# Mutating a minibinder against 19990_t:CDS:1

The target is 19990_t:CDS:1 from Gigasporaceae, possibly a single domain of it.

Target sequence: MISKDKTSSIEEPEFALGYKLFIKLSDGTSLPTKWFKESVIIINKFLSSIYNKVISLTKNTDVLPNDYYVTFKIQKEAGASTQLVDAQDFIKFKAEYSKLTARKSDIEIYVTIIQSFVS

Starting binder sequence: NEEEEEEEEERSNRRLLAQIRRMARRARRLYRRGGAGDLDRAIAILQRAIRLLANQALQSNAASQRRLYRVIRPVRRLLRRVKRKRAALQ

Backbone model:
Amino acid sequence: MISKDKTSSIEEPEFALGYKLFIKLSDGTSLPTKWFKESVIIINKFLSSIYNKVISLTKNTDVLPNDYYVTFKIQKEAGASTQLVDAQDFIKFKAEYSKLTARKSDIEIYVTIIQSFVS
Amino acid sequence: NEEEEEEEEERSNRRLLAQIRRMARRARRLYRRGGAGDLDRAIAILQRAIRLLANQALQSNAASQRRLYRVIRPVRRLLRRVKRKRAALQ
């Protein structure tokens, strides 16, 4: 069997992530926030988990991942939220999470739905 | 190597699309039978198919994403048709 792993180290280790999820609908209204805890491996699986929660909480199977964007913010910190789109964003996200004495920190994940996918 | 990764992604997409076609065929059979339970099951099948496609797109390069979204469109159209028929039974 041919291994696809080009490195000898684990580049994308799992870690336990607790976060509050905020969903803003396209009309500007916000759903009630909800707390989640999950094991995260890589950005793509995390974004898939977020997608599944968006479908469940909005009850709208017409929403697709390209109809919204995802940002994060550390709870109780001032300032704008930060994009969470790719692996480089995820590296920065994990670094920020680790700094918070992580065992007690809450991260806020924001999903902002901009429009229904039409084309 | 990168060539092997692209070939695996293409194979995975082909396997997924074959699965989606089977799911759509099953949903169409249930749609034709037309019982309320049949239509509820067809809705669940098509919703799962859309979720599988969207999740694969999230894990794919840009070209694959575009192809997968093009497949999502007819699946969504069928889902809407099934939902309309189900609603008519109320």
């Amino acid at each position: 069997m041919i291994s696809k792993d080009k490195t000898s180290s684990i580049e994308e280790p799992e870690f336990a992530l607790g976060y509050k999820l905020f969903i803003k609908l396209s009309d500007g209204t916000s759903l009630p926030t909800k707390w989640f805890k999950e094991s995260v491996i890589i950005i793509n699986k995390f974004l898939s988990s977020i997608y599944n929660k968006v479908i469940s909480l909005t009850k709208n199977t017409d929403v697709l991942p390209n109809d919204y964007y995802v940002t994060f913010k550390i709870q109780k910190e001032a300032g704008a939220s930060t994009q969470l789109v790719d692996a480089q964003d995820f590296i920065k996200f994990k670094a920020e999470y680790s700094k918070l004495t992580a065992r007690k920190s809450d991260i806020e994940i924001y999903v902002t739905i901009i429009q229904s996918f039409v084309s | 190597n990168e060539e092997e990764e692209e070939e695996e992604e293409e194979r995975s997409n082909r396997r997924l699309l074959a699965q989606i076609r089977r799911m759509a065929r099953r949903a169409r059979r249930l749609y034709r039978r037309g019982g309320a339970g049949d239509l509820d099951r067809a809705i669940a099948i098509l919703q799962r198919a859309i979720r599988l496609l969207a999740n694969q797109a999230l894990q794919s390069n840009a070209a694959s994403q575009r192809r997968l979204y093009r497949v999502i469109r007819p699946v969504r159209r069928l889902l809407r048709r099934v939902k309309r028929k189900r609603a008519a039974l109320q």

All structures here are computed rather than measured, so read every effect on binding as a prediction.

## 1. Q59N

Q: What happens when Q59N shortens a side chain in the binder's second helix?

A: The mutation is predicted to be harmless. Both glutamine and asparagine rest against target N44, which suggests that this contact tolerates a shorter amide. With nothing gained, the starting sequence remains the working design, the one on which the next mutant is built.

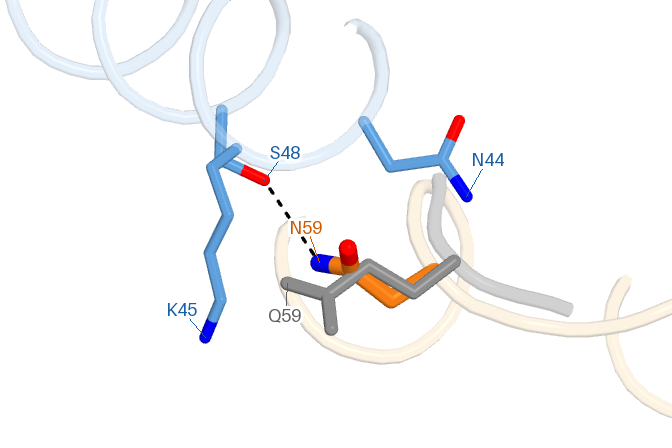
Q59N, with the old side chain in gray, the new one in orange and target N44, K45 and S48 in blue. Each close-up shows one of several predicted models, with close polar atoms joined by dashes; a bond that most other predictions lack is treated as absent in the text.

## 2. L58H

Q: How does L58H, in helix 2, affect the binder?

A: It is predicted to impair binding and is dropped. Binder L58 nestles among target L47, S48, Y51 and P65, whereas the histidine mutant has no reliable placement on the target. A polar ring probably suits this largely nonpolar patch less well than leucine does.

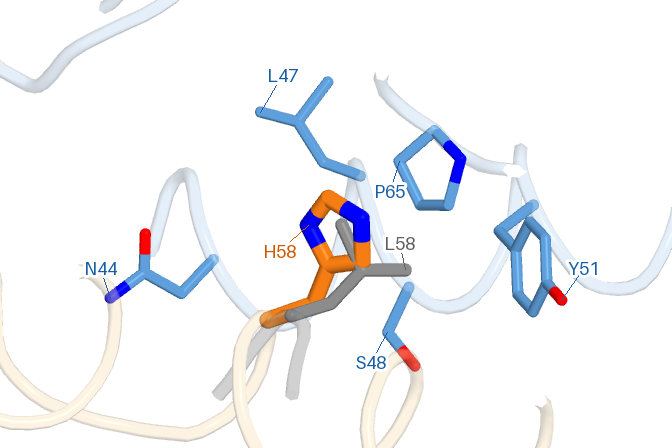
L58H beside target N44, L47, S48, Y51 and P65.

## 3. N55S

Q: What does N55S do, one helical turn from position 58?

A: The result is a predicted loss, so N55 stays. The asparagine hydrogen-bonds to target N52, and with serine the binding geometry becomes uncertain. Serine can also form hydrogen bonds, but it may be too short to reach this partner.

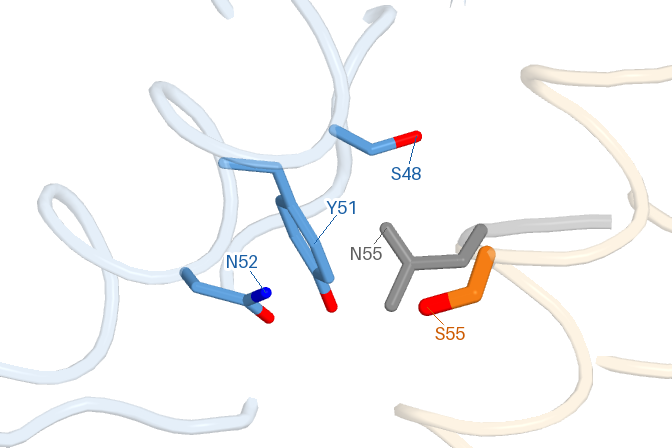
N55S with target S48, Y51 and N52.

## 4. N1E

Q: What follows when N1E puts an acidic side chain at the binder's N-terminus?

A: Predicted binding is essentially unchanged, and the mutation is not kept. Neither residue at this loop position makes a lasting contact with the target.

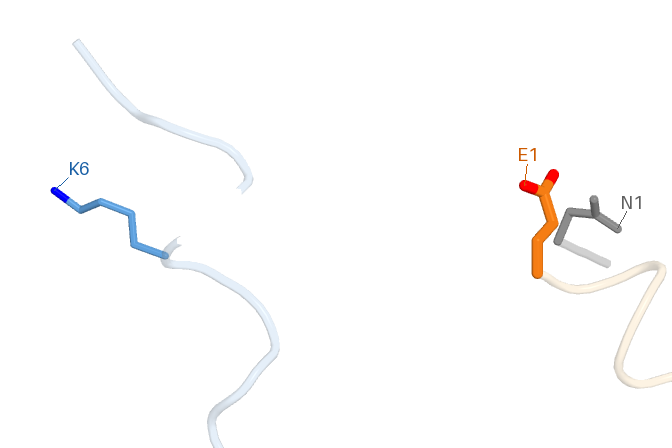
N1E with target K6.

## 5. A54F

Q: How does the binder fare with A54F in helix 2?

A: This mutant is predicted to bind worse and is set aside. The methyl group of binder A54 lies against target Y51 and P65. With phenylalanine no dependable complex emerges, plausibly because the ring needs more room than this close approach allows.

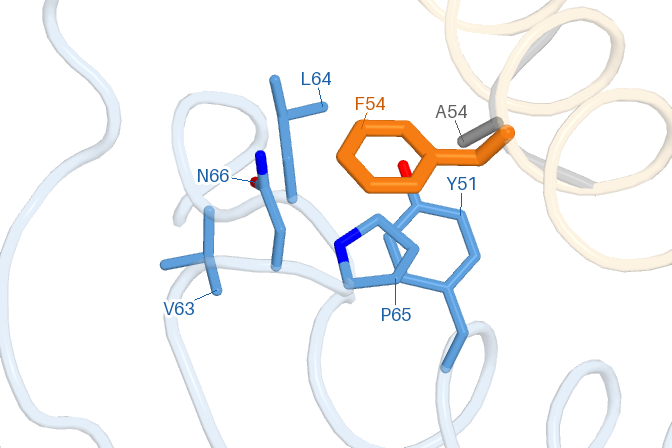
A54F laid onto the earlier design's pose, with target Y51, V63, L64, P65 and N66.

## 6. L58Q

Q: What is the effect of placing an amide in helix 2 with L58Q?

A: It is predicted to be harmful, so L58 remains. Leucine fits against target L47, S48, Y51 and P65, but the glutamine mutant cannot be placed with confidence. Together with L58H, this suggests that the patch prefers a nonpolar partner.

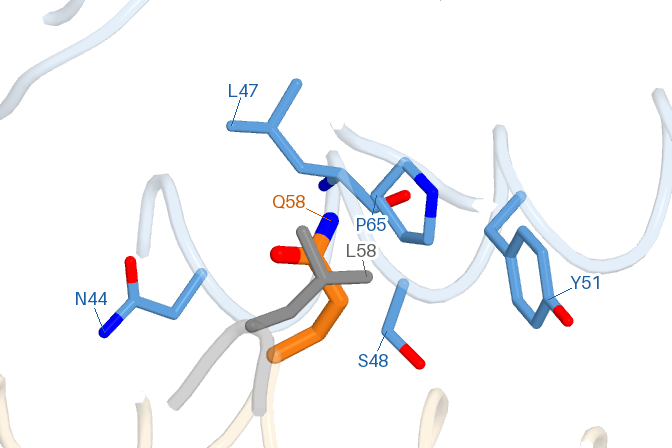
L58Q among target N44, L47, S48, Y51 and P65.

## 7. E2K, Y69L and R76L

Q: What comes of combining E2K in helix 1 with Y69L and R76L in helix 3?

A: The set is predicted to be neutral and is not adopted. Binder Y69 leans on target L64 and N66, while leucine there only grazes N66. Binder R76 hydrogen-bonds to the backbone of target D62, while leucine simply rests against that residue. Position 2 stays off the interface. Elsewhere, the backbone of binder N55 gains a hydrogen bond to target S48, so the changes may offset one another.

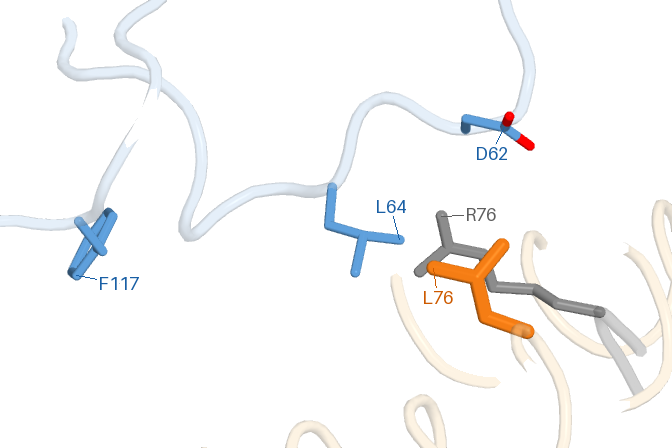
R76L with target D62, L64 and F117.

## 8. E2N

Q: What happens when E2N removes a negative charge from helix 1?

A: No real change in binding is predicted, and E2 stays. Like glutamate and lysine at this position, asparagine finds no steady partner on the target.

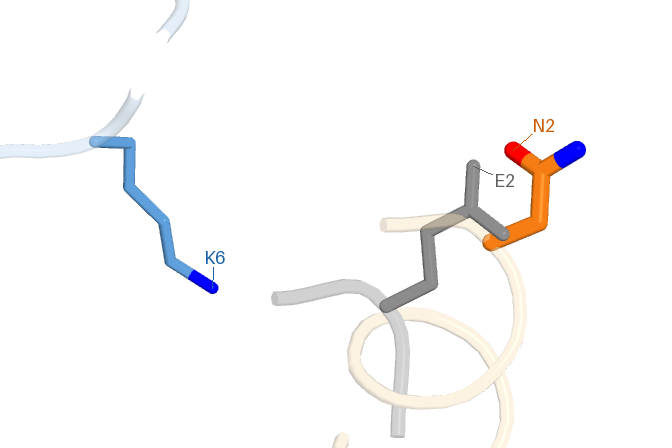
E2N with target K6.

## 9. E5R

Q: How does the charge reversal E5R, in helix 1, turn out?

A: It brings neither a predicted gain nor a loss. Neither side chain engages the target consistently, and the working design is still the starting sequence.

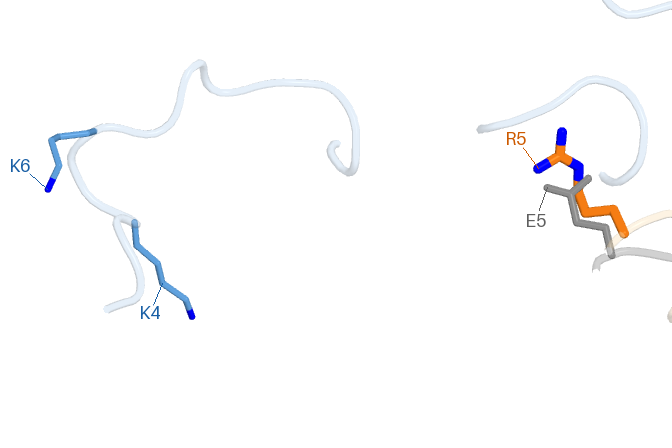
E5R with target K4 and K6.

## 10. Q47E, R76K and K83R

Q: What do Q47E in helix 2 and R76K and K83R in helix 3 do together?

A: They are predicted to improve binding, and all three enter the working design. Binder E47 keeps glutamine's contact with target T61 and adds a hydrogen bond to it. Where binder K83 only brushes T61, R83 hydrogen-bonds to it and forms a salt bridge with target D62. Binder K76 gives up arginine's bond to the D62 backbone and lightly touches target D62 and L64.

Arginine's broad, positive tip can serve a hydroxyl and a carboxylate at once, so the new polar contacts are a plausible explanation. No single mutation can be credited, however.

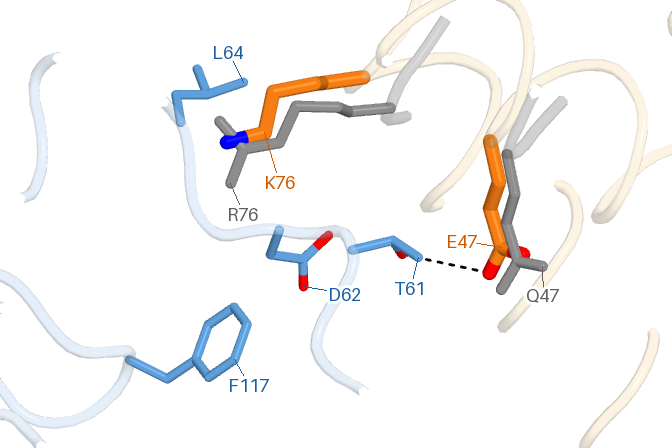
R76K and Q47E with target T61, D62, L64 and F117.

## 11. R51I

Q: What happens when R51I replaces a charged residue in helix 2 with a nonpolar one?

A: A large predicted gain follows, and I51 joins the working design. Arginine skims target Y51, I55 and T61, and isoleucine touches these and target N52 just as lightly. The contacts alone do not explain so large an effect. Perhaps a compact hydrocarbon sits more easily beside the target's tyrosine and isoleucine than a long, charged chain that needs water.

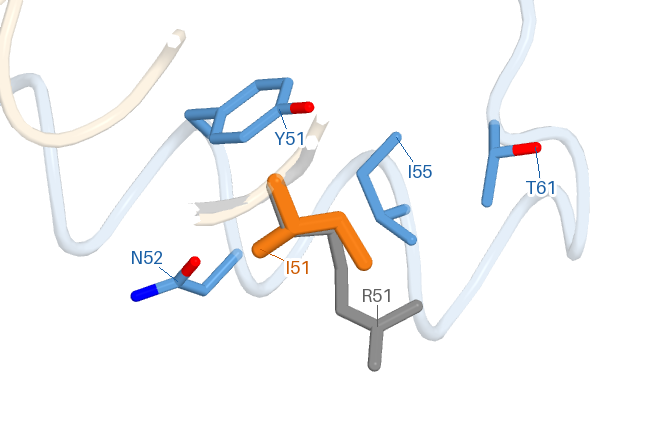
R51I beside target Y51, N52, I55 and T61.

## 12. E3A, E8A and P74G

Q: How do E3A and E8A in helix 1 combine with P74G in helix 3?

A: They are predicted to be harmless, but are not carried forward. None of these positions holds a contact with the target before or after. Binder R83 loses its hydrogen bond to target T61, hinting that this bond is dispensable, at least in this mutant.

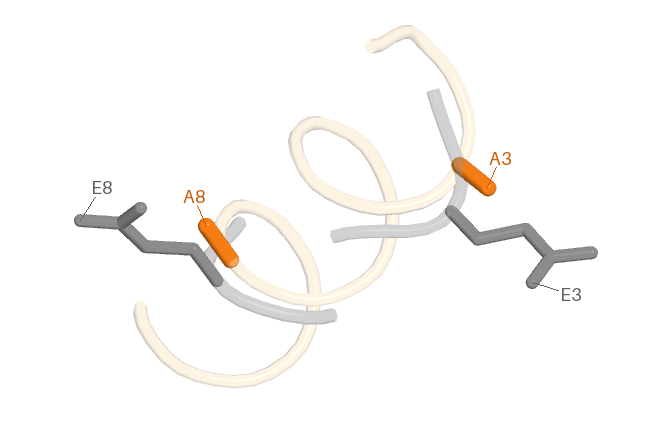
E8A and E3A, with no target residue near enough to draw.

## 13. S12A, D38S and A54G

Q: What results from S12A in helix 1 with D38S and A54G in helix 2?

A: The mutant is predicted to bind far worse and is discarded. Only position 54 meets the target, where alanine's fit against target Y51 and P65 dwindles to a faint touch with glycine. Losing the methyl group may leave a gap and loosen the helix, though the other two mutations could contribute.

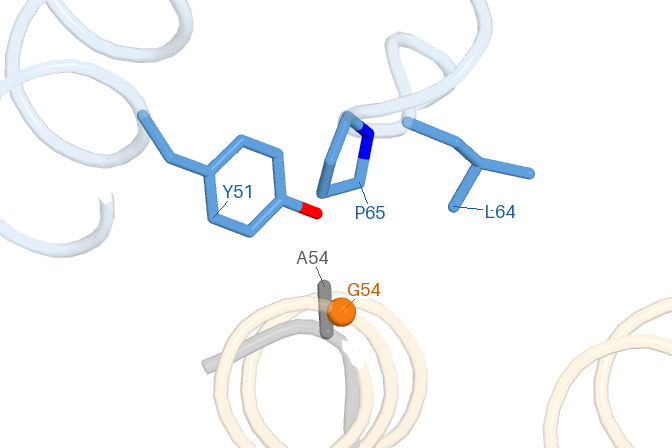
A54G with target Y51, L64 and P65.

## 14. N55Q

Q: What does lengthening an amide in helix 2 with N55Q do?

A: It gives a predicted loss, so N55 is retained. In the working design, binder N55 hydrogen-bonds to target S48 and N52 and lies against target Y51. Glutamine preserves the N52 and Y51 contacts but lacks the S48 bond. Since the shorter serine is also disfavored, asparagine seems to have the reach this site needs.

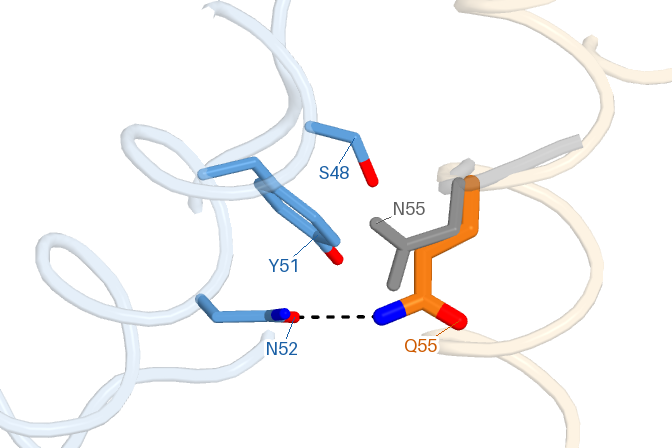
N55Q with target S48, Y51 and N52.

## 15. N55Q, K76R and A87R

Q: What if N55Q comes with K76R and A87R, both in helix 3?

A: The predicted loss is large, and none is kept. Binder Q55 again misses target S48. Binder R76 replaces lysine's glancing contacts with close packing, a backbone hydrogen bond and a salt bridge, all with target D62. Position 87 has no steady contact either way.

The drop exceeds that of N55Q alone, implicating one or both arginines in this combination, but the contacts do not show why.

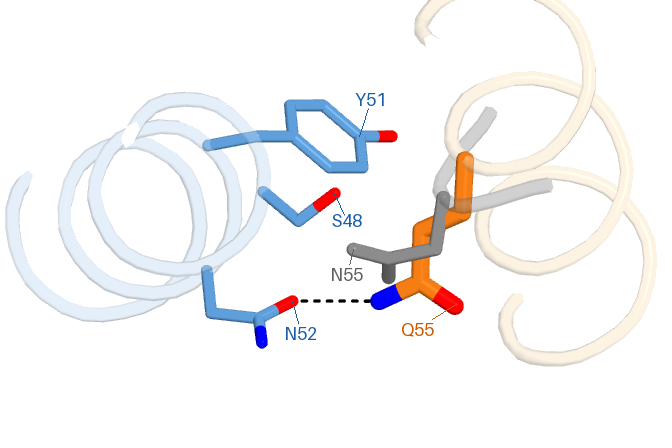
N55Q in the triple mutant, with target S48, Y51 and N52.

## 16. E47S, Y69H and R83N

Q: How does the binder respond to E47S in helix 2 with Y69H and R83N in helix 3?

A: The combination is predicted to be very harmful, and the working design stands. Before mutation, binder E47 rests on target T61, and binder R83 bonds to target T61 and D62. Binder Y69 lies against target L64 and N66 and hydrogen-bonds to the N66 backbone. The mutant has no convincing bound arrangement. Its shorter side chains may fail to reach these partners, but their separate effects are unknown.

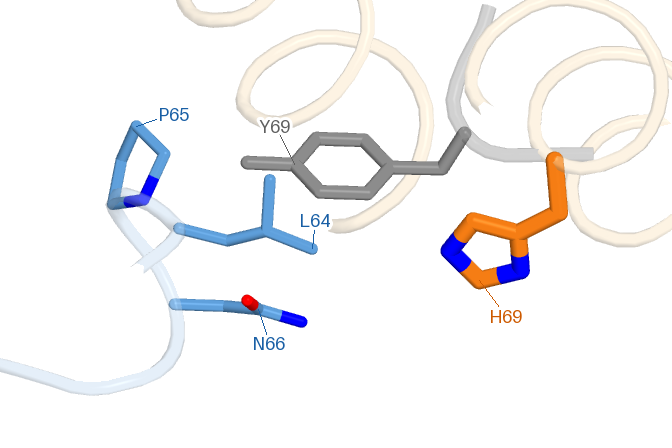
Y69H with target L64, P65 and N66.

## 17. N1S, E4S and I51F

Q: What is the effect of N1S and E4S near the N-terminus, together with I51F in helix 2?

A: They are predicted to impair binding severely and are rejected. Positions 1 and 4 have no stable target contacts. Binder F51 presses on target Y51 and N52 more fully than isoleucine does, but loses the light touches on target I55 and T61. A bulky ring may fit this spot poorly despite being nonpolar, although I51F is not tested alone.

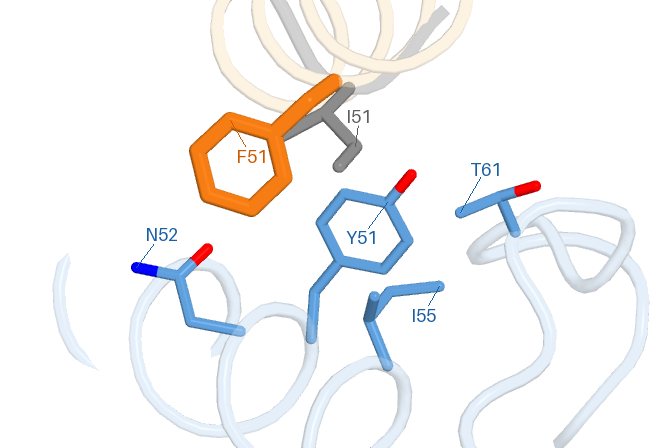
I51F beside target Y51, N52, I55 and T61.

## 18. N1W, E4D and K76W

Q: What happens with N1W and E4D near the N-terminus and K76W in helix 3?

A: Binding is predicted to be much worse, so the working design is unchanged. Positions 1 and 4 again stay off the interface. Tryptophan at 76 settles against target D62, L64 and F117, which lysine only grazes. These fuller contacts do not explain the loss. Removing a positive charge near D62 is unlikely to be the whole reason, since the mutant containing R76L is predicted to be neutral. The ring's bulk or the other mutations may matter.

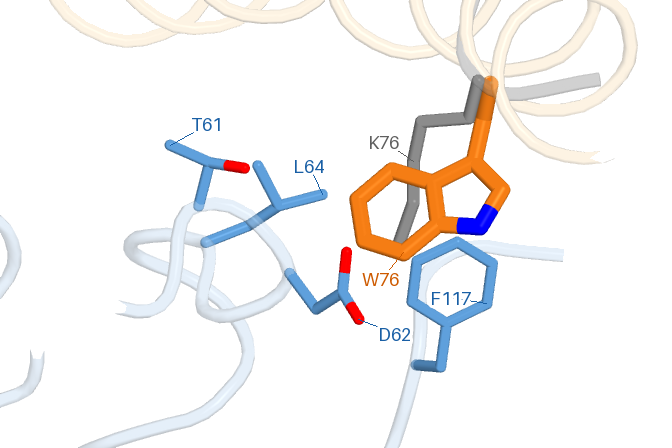
K76W with target T61, D62, L64 and F117.

## 19. E5A, E47Q and L58Y

Q: What comes of E5A in helix 1 with E47Q and L58Y in helix 2?

A: This mutant shows a large predicted loss and is dropped. In the working design, binder E47 touches target T61, and binder L58 sits among target L47, S48, Y51 and P65. The mutant's placement is too uncertain to assign new contacts. Tyrosine may be too large and polar for position 58, consistent with the histidine and glutamine results, but E47Q and E5A could share responsibility.

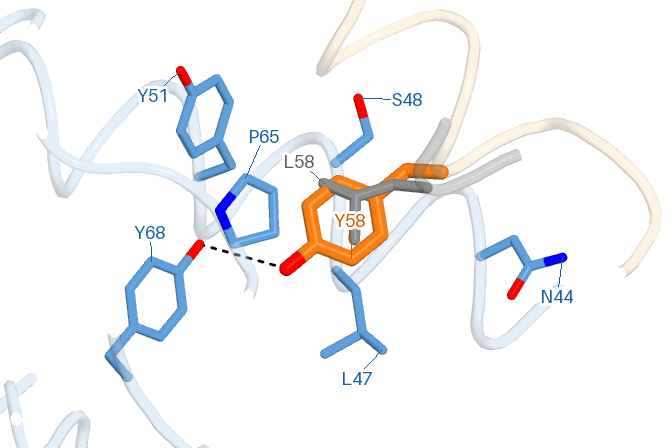
L58Y with target N44, L47, S48, Y51, P65 and Y68.

## The final design

The best design is mutant 11, which carries Q47E, R51I, R76K and K83R. It is predicted to bind far better than the start, with moderate confidence in the modeled interface.

Final sequence: NEEEEEEEEERSNRRLLAQIRRMARRARRLYRRGGAGDLDRAIAILERAIILLANQALQSNAASQRRLYRVIRPVKRLLRRVRRKRAALQ

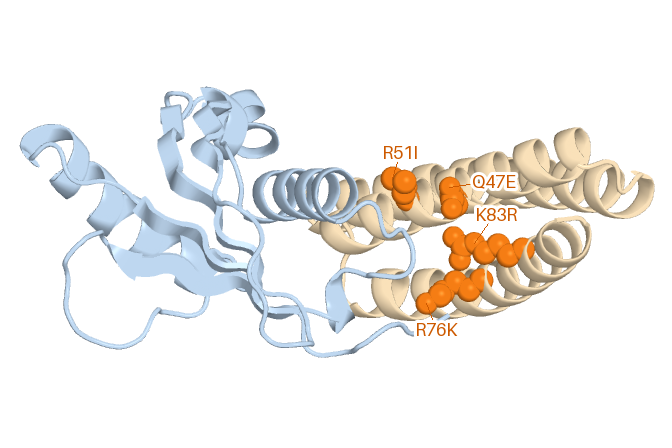
The final complex, with the target in pale blue, the binder in pale orange and side chains that differ from the start as orange spheres.

## What this target wants from a binder

Binder helices 2 and 3 carry the interface. Along helix 2, the predictions favor leucine at 58 for the patch around target L47, Y51 and P65, a small alanine at 54, and asparagine at 55 to hydrogen-bond with target S48 and N52. Compact, nonpolar isoleucine at 51 gives the clearest single predicted gain, while either amide serves at 59.

Around target T61 and D62, the predictions favor binder E47, K76 and R83 as a set. Binder Y69 and I72 supply aromatic and aliphatic surface against target L64.

The predictions argue against polar replacements at 58, a bulky ring at 54, and a shorter or longer side chain at 55. Glycine at 54 and large aromatics at 51 or 76 also look unfavorable, though only in combined mutants. Single charge changes near the binder's N-terminus offer no predicted benefit.